# Mutating an antibody Fv against the copper chaperone CopZ

Target, CopZ: MKQQFSIEGMSCNHCAARVEETVSALDGVQKVKVNLKKANGTVKFDETKVQSEKICQAINGLGYKAEVI

Starting Fv: VH: EVKLVESGGGLVQPGGSLSLSCAASGFTFSKHYMTWVRQPPGKALEWLALILSKKNKETTEYSASVKGRFTISRDNSQSILYLQMNALRAEDSATYYCTRFLGHTLYMLYWGQGTTLTVSS VL: DIQMTQSPASLSVSVGETVTITCRATKNIYYGLAWYQQKQGRSPQLLVYAADNLADGVPSRFSGSGSGTQFSLRINSLQSEDFGNYYCQHVLGYPLTFGGGTKLEIK

Co-folded model of the target and the binder:
Amino acid sequence: MKQQFSIEGMSCNHCAARVEETVSALDGVQKVKVNLKKANGTVKFDETKVQSEKICQAINGLGYKAEVI
Amino acid sequence: EVKLVESGGGLVQPGGSLSLSCAASGFTFSKHYMTWVRQPPGKALEWLALILSKKNKETTEYSASVKGRFTISRDNSQSILYLQMNALRAEDSATYYCTRFLGHTLYMLYWGQGTTLTVSS
Amino acid sequence: DIQMTQSPASLSVSVGETVTITCRATKNIYYGLAWYQQKQGRSPQLLVYAADNLADGVPSRFSGSGSGTQFSLRINSLQSEDFGNYYCQHVLGYPLTFGGGTKLEIK
């Protein structure tokens, strides 16, 4: 499954890297690409192992605001 | 068990220099961001400096209060974090804490016991 | 830079009371707020991260709330071990500024 997320609060390339590292560590996530300028990310994942709500929770845990788009 | 032990604090004259160390154990040190925080006696916590993981090229960030005077560094082979402090002032007198974050976040989960610096003539 | 303003600066309360401490940011920090507890002579300990998540081992009488620029830490049914200093901190960017602290004293 492939899903796009809005991600508010990222201010630098290290912020985007922390989002990618955090989301990639979730079981079932296959690929993560964060676009700092557009304030979004695209995640490819196995929906039998992880849901979009958990991906948002992981990003929100960094202090950012994530929503499915 | 994650453990952080600061050392190297002491009494220094204004304008002097001192190096602090933080010995880390119980985790893969090179994979983690590390930071220094200080607390003057009876005052609030102040973030000082941060150094990224080896994977992120150990890039550093400093607060304005110490930039140009303090240098954060790490020895990943020995699992030691350092803070080189130059041009010390009375207002640098504080307890200095080494911290490690919660996972990939910037919330400071693990703290050492602190080491105390006094700058006075 | 993002500044954090804590209130009150101090409280004098009795065991068993409910306490609320507030923290205000000068800019939108979304959920990026931590609360720390520091007991006399001890290192700080993380209580709450991402505004409302309890760190492991923190009693359920602690709760965090808020987002954006306004945040609160609530302590229900205060215990004798809860007295000490409380600090908020943002994590949205550098510098990682702390609030000025709230001293919680026994009445």

The Fv sits against helical CopZ residues H14, R18, E21 and N60 to L62, loop residues G9, G63 and Y64, and strand residues E8 and K65. Antibody positions are numbered sequentially along each chain and prefixed H: (heavy) or L: (light); CopZ residues have no prefix. All structures and binding outcomes are computed, with no experiment behind them.

## Round 1

With V to I at position L:91 and L to S at L:92, predicted binding is much weaker. The leucine lies against G9 and Y64, whereas the serine makes only a backbone hydrogen bond to S11. Isoleucine gains just glancing contacts, while L:Y31 loses G63 and H:Y107 loses L62.

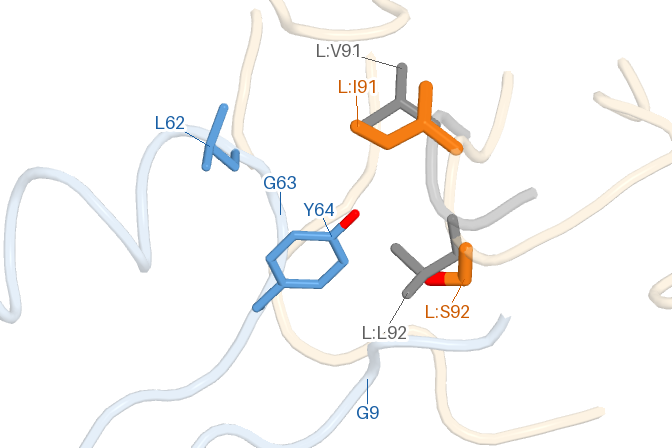
V to I at L:91 and L to S at L:92 near G9, L62 and Y64, with old side chains gray, new ones orange and target residues blue. The close-ups each come from a single predicted structure, whose polar contacts are dashed; the description keeps to bonds found in a majority of the models.

## Round 2

K to L at position H:55 and L to P at L:92 give a far poorer predicted binder. The lysine only grazes E21, but proline replaces the leucine that covers G9 and Y64 and may strain CDR-L3. The complex cannot be modelled reliably, so the cause is uncertain.

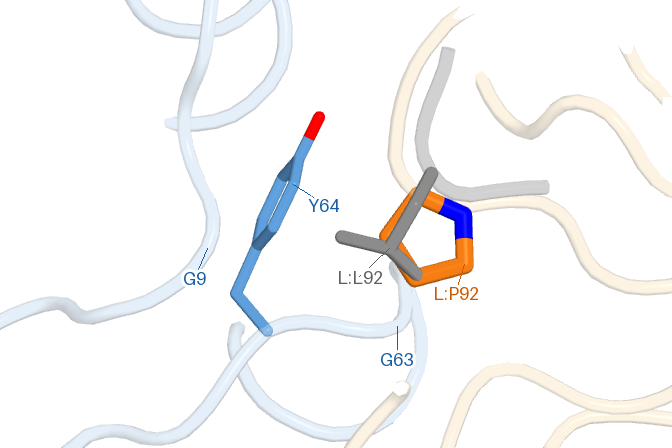
L to P at L:92, with G9, G63 and Y64.

## Round 3

N to R at position H:56 with L to D at H:106 is expected to reduce affinity sharply. Yet both form salt bridges, the arginine with E20 and E21 and the aspartate with R18. Exposed ion pairs may not repay the loss of leucine's nonpolar contact with R18.

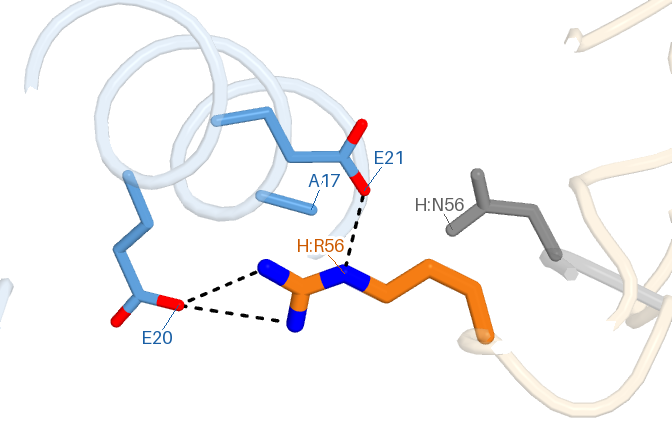
N to R at H:56, with A17, E20 and E21.

## Round 4

After Y to Q at position L:30 and L to M at L:92, predicted affinity is much lower. The original side chains together cover E8, G9, Y64 and K65. More flexible replacements may fit this patch less well, but no dependable structure emerges.

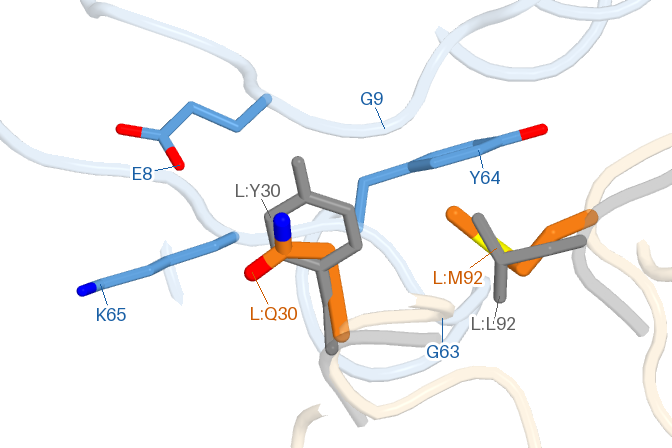
Y to Q at L:30 and L to M at L:92, with E8, G9, Y64 and K65.

## Round 5

Y to I at position L:30 and V to G at L:91 are predicted to stabilize the complex, and both are carried forward. Isoleucine keeps E8 and K65 but gives up G9; glycine, like valine, only brushes L62. The smaller residues may let the loops resettle, as L:L92 gains contact with G63 and a backbone hydrogen bond to Y64. H:Y107 shifts its hydrogen bond from the G61 backbone to that of L62, and L:G32 loses its bond to G63.

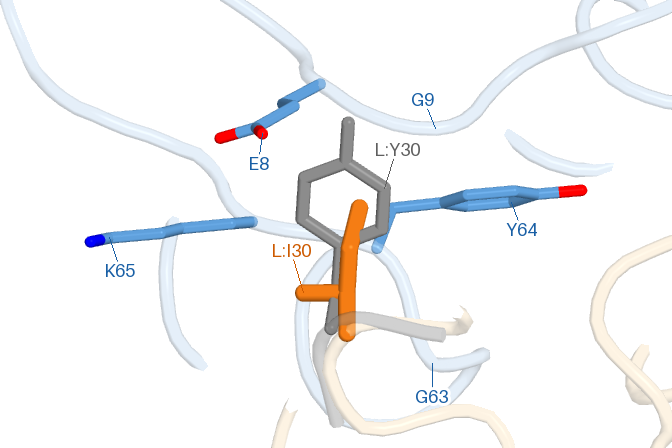
Y to I at L:30, with E8, G9 and K65.

## Round 6

Reverting I to Y at position L:30, together with L to R at L:92, yields a poorer predicted binder than the best design so far. Tyrosine reaches G9 and Y64, but arginine trades leucine's packing and its bond to Y64 for a hydrogen bond to the G9 backbone. H:Y107 also slips off L62.

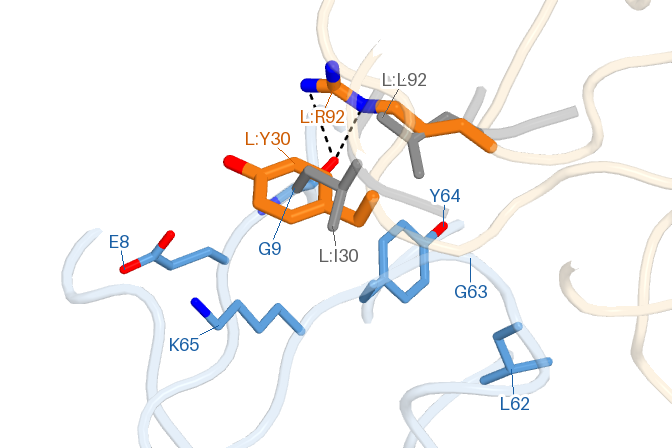
I to Y at L:30 and L to R at L:92, with G9, G63 and Y64.

## Round 7

L to S at position H:106 and L to Y at L:92 are predicted to destabilize the complex severely. Both leucines contact the target, one at R18 and the other at G9, G63 and Y64. Serine may be too small and tyrosine too bulky, though the pose is too uncertain to tell.

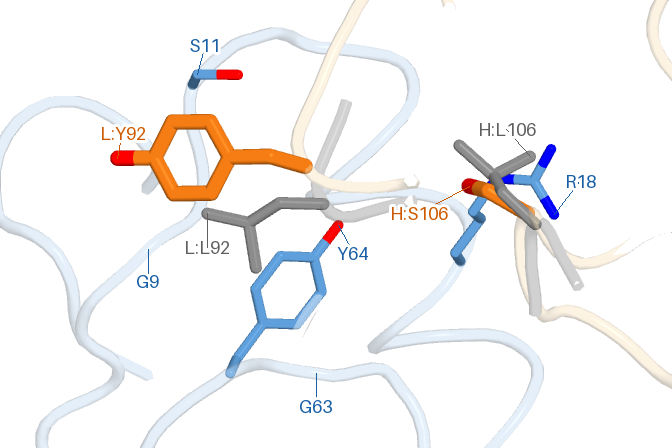
L to S at H:106 and L to Y at L:92, with G9, R18 and Y64.

## Round 8

Predicted binding with Y to H at position L:31 and L to F at L:92 is far weaker. L:Y31 spans N60, G63 and K65 and pairs its backbone with G63, so both mutations affect residues holding the same CopZ loop. No reliable model shows which matters more.

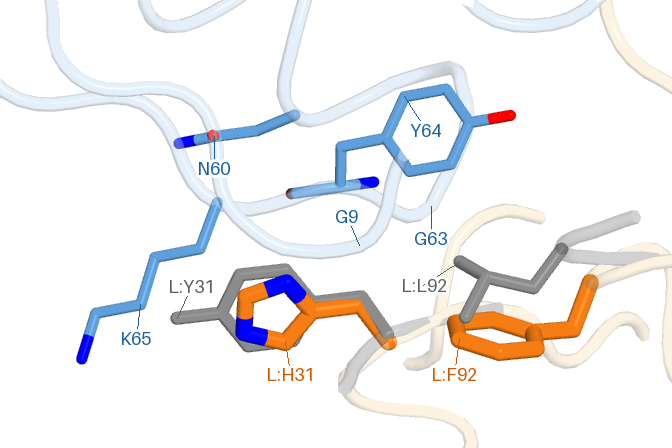
Y to H at L:31 and L to F at L:92, with N60, G63, Y64 and K65.

## Round 9

T to S at position H:105 with N to R at L:53 is expected to enhance affinity, making this the best design so far. Where asparagine has no lasting contact, the longer arginine reaches G61 and hydrogen-bonds to the Q57 backbone. Serine touches L62 more lightly than threonine, while neighbouring H:H104 gains R18. The added reach is a plausible cause, but neither mutation is tested alone.

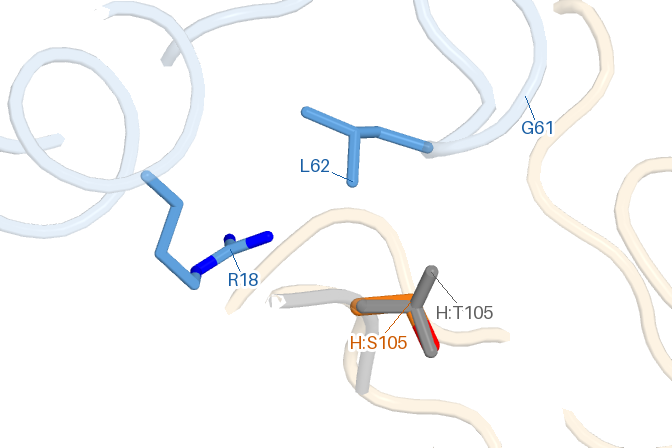
T to S at H:105, with R18, G61 and L62.

## Round 10

With I to G at position L:30 and R to N at L:53, predicted affinity falls steeply. The pair removes the side chains contacting E8, K65, Q57 and G61, and the Fv can no longer be placed with confidence. Earlier designs dock with asparagine at L:53, so the glycine is the stronger suspect.

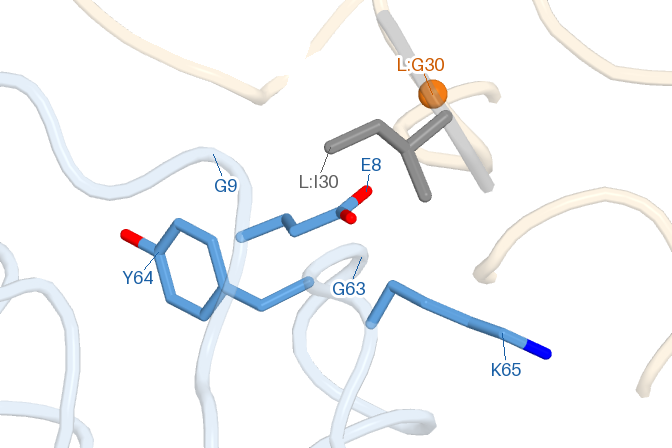
I to G at L:30, with E8, Y64 and K65.

## Round 11

L to E at position H:52 and R to Y at L:53 leave predicted affinity essentially unchanged, and neither is kept. Glutamate preserves leucine's contact with H14 and adds a hydrogen bond. Tyrosine retains the bond to the Q57 backbone and lies along Q57, N60 and G61, suggesting that a positive charge is not essential here.

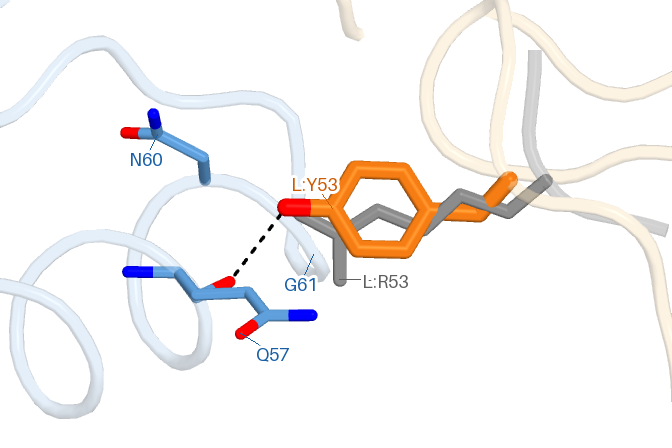
R to Y at L:53, with Q57, N60 and G61.

## Round 12

The design with L to N at position H:106 and R to F at L:53 is a much poorer predicted binder. Phenylalanine cannot donate a hydrogen bond to Q57, and asparagine offers R18 less nonpolar surface than leucine. Either loss could explain why no credible complex is found.

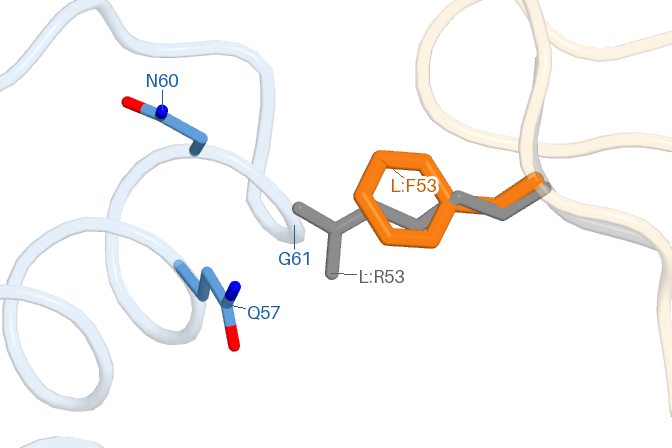
R to F at L:53, with Q57, N60 and G61.

## Round 13

G to E at position L:91 and Y to S at L:94 are expected to reduce affinity greatly. Glutamate forms a salt bridge with R18, while serine loses tyrosine's faint contact with C12 and H14. H:T59 leaves H14, L:R53 leaves G61 and H:Y107 loses its bond to L62, so the longer side chain at L:91 may unsettle the wider interface.

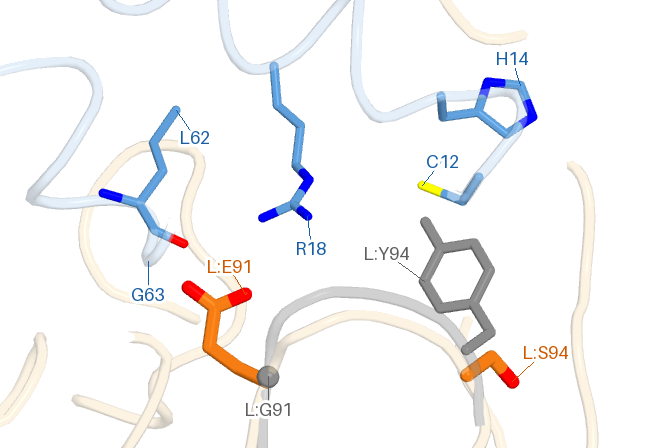
G to E at L:91 and Y to S at L:94, with C12, H14 and R18.

## Round 14

For N to Y at position H:56 with R to Y at L:53, predicted binding is far weaker. The hydrogen bonds to E21 and Q57 survive, and H:Y56 adds packing against A17 and E21, but H:T59 loses H14 and L:Y31 loses N60. Since L:Y53 appears tolerated in round 11, the ring at H:56 is the likelier cause.

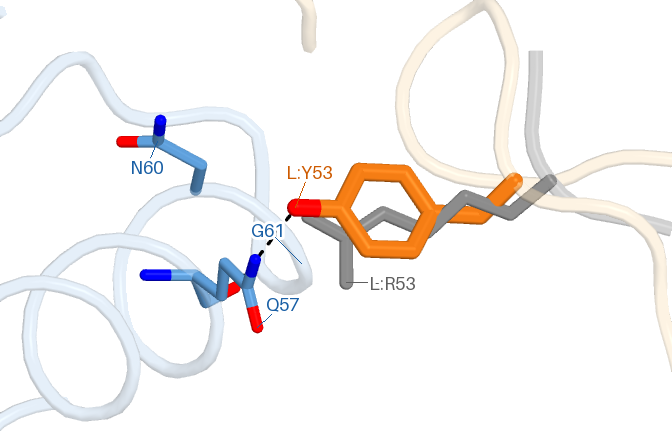
R to Y at L:53, with Q57, N60 and G61.

## Round 15

N to M at position H:56 and Y to F at H:107 make a better predicted binder, and both are retained. Methionine exchanges the hydrogen bond to E21 for packing against H14 and A17. Phenylalanine gives up the bond to the L62 backbone but stays against that residue, which H:S105 now contacts more fully. Nonpolar fit seems to outweigh the lost bonds.

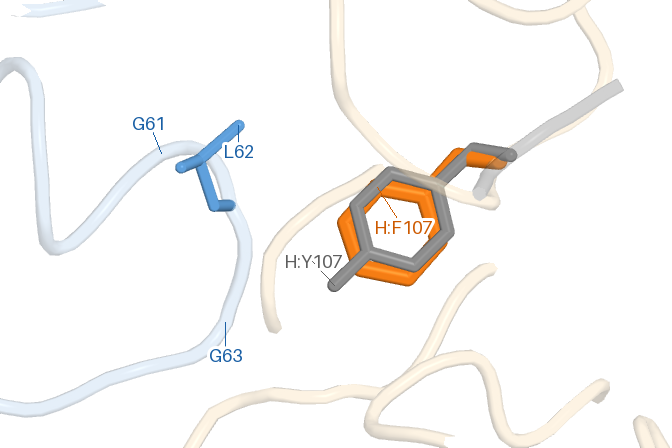
Y to F at H:107, with G61, L62 and G63.

## Round 16

M to E at position H:56 with R to L at L:53 leaves predicted affinity much lower. Glutamate replaces the methionine lying on H14 and A17 and might be repelled by E21, while leucine cannot keep the bond to Q57. Without a trustworthy pose, both explanations are tentative.

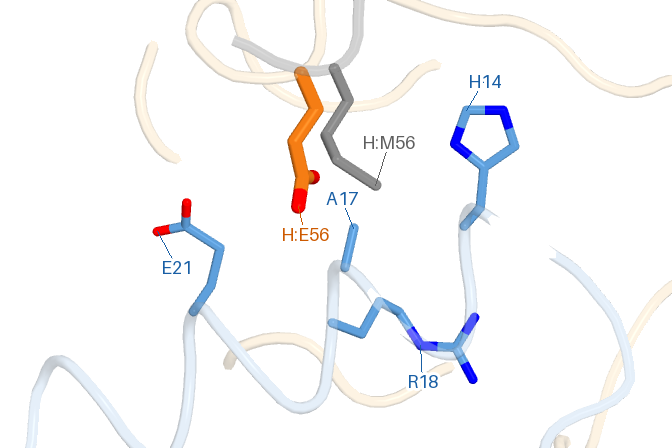
M to E at H:56, with H14, A17 and E21.

## What the predictions favor against CopZ

The best design overall comes from round 15 and is a far better predicted binder than the start. It carries H:M56, H:S105, H:F107, L:I30, L:R53 and L:G91.

Final Fv: VH: EVKLVESGGGLVQPGGSLSLSCAASGFTFSKHYMTWVRQPPGKALEWLALILSKKMKETTEYSASVKGRFTISRDNSQSILYLQMNALRAEDSATYYCTRFLGHSLFMLYWGQGTTLTVSS VL: DIQMTQSPASLSVSVGETVTITCRATKNIIYGLAWYQQKQGRSPQLLVYAADRLADGVPSRFSGSGSGTQFSLRINSLQSEDFGNYYCQHGLGYPLTFGGGTKLEIK

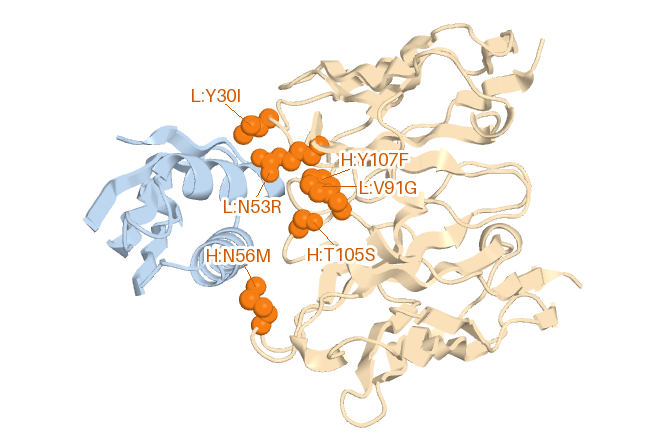
The final complex, with CopZ pale blue, the Fv pale orange and side chains that differ from the start as orange spheres.

Because mutations come in pairs, preferences at single positions are inferences. On the heavy chain, the predictions favor largely nonpolar cover of the helices. H:L52, H:M56 and H:T59 surround H14; H:Y33, H:H104 and H:L106 meet R18; and H:F107 and the small H:S105 rest against L62.

On the light chain, they favor aliphatic L:I30 against E8, Y64 and K65, leucine at L:92 against G63 and Y64, and glycine beside it at L:91. L:Y31 and L:G32 hold G63 through backbone hydrogen bonds. L:53 suits a long hydrogen-bond donor, arginine or possibly tyrosine, that reaches the Q57 backbone.

The predictions argue against replacing L:L92 or making H:L106 polar, since every such design fares worse. They also disfavor stripping the side chain from L:30 or placing a ring at H:56. Designs that add salt bridges to R18, E20 or E21 are much poorer predicted binders, so preserving the close fit appears to matter more than matching the target's charges.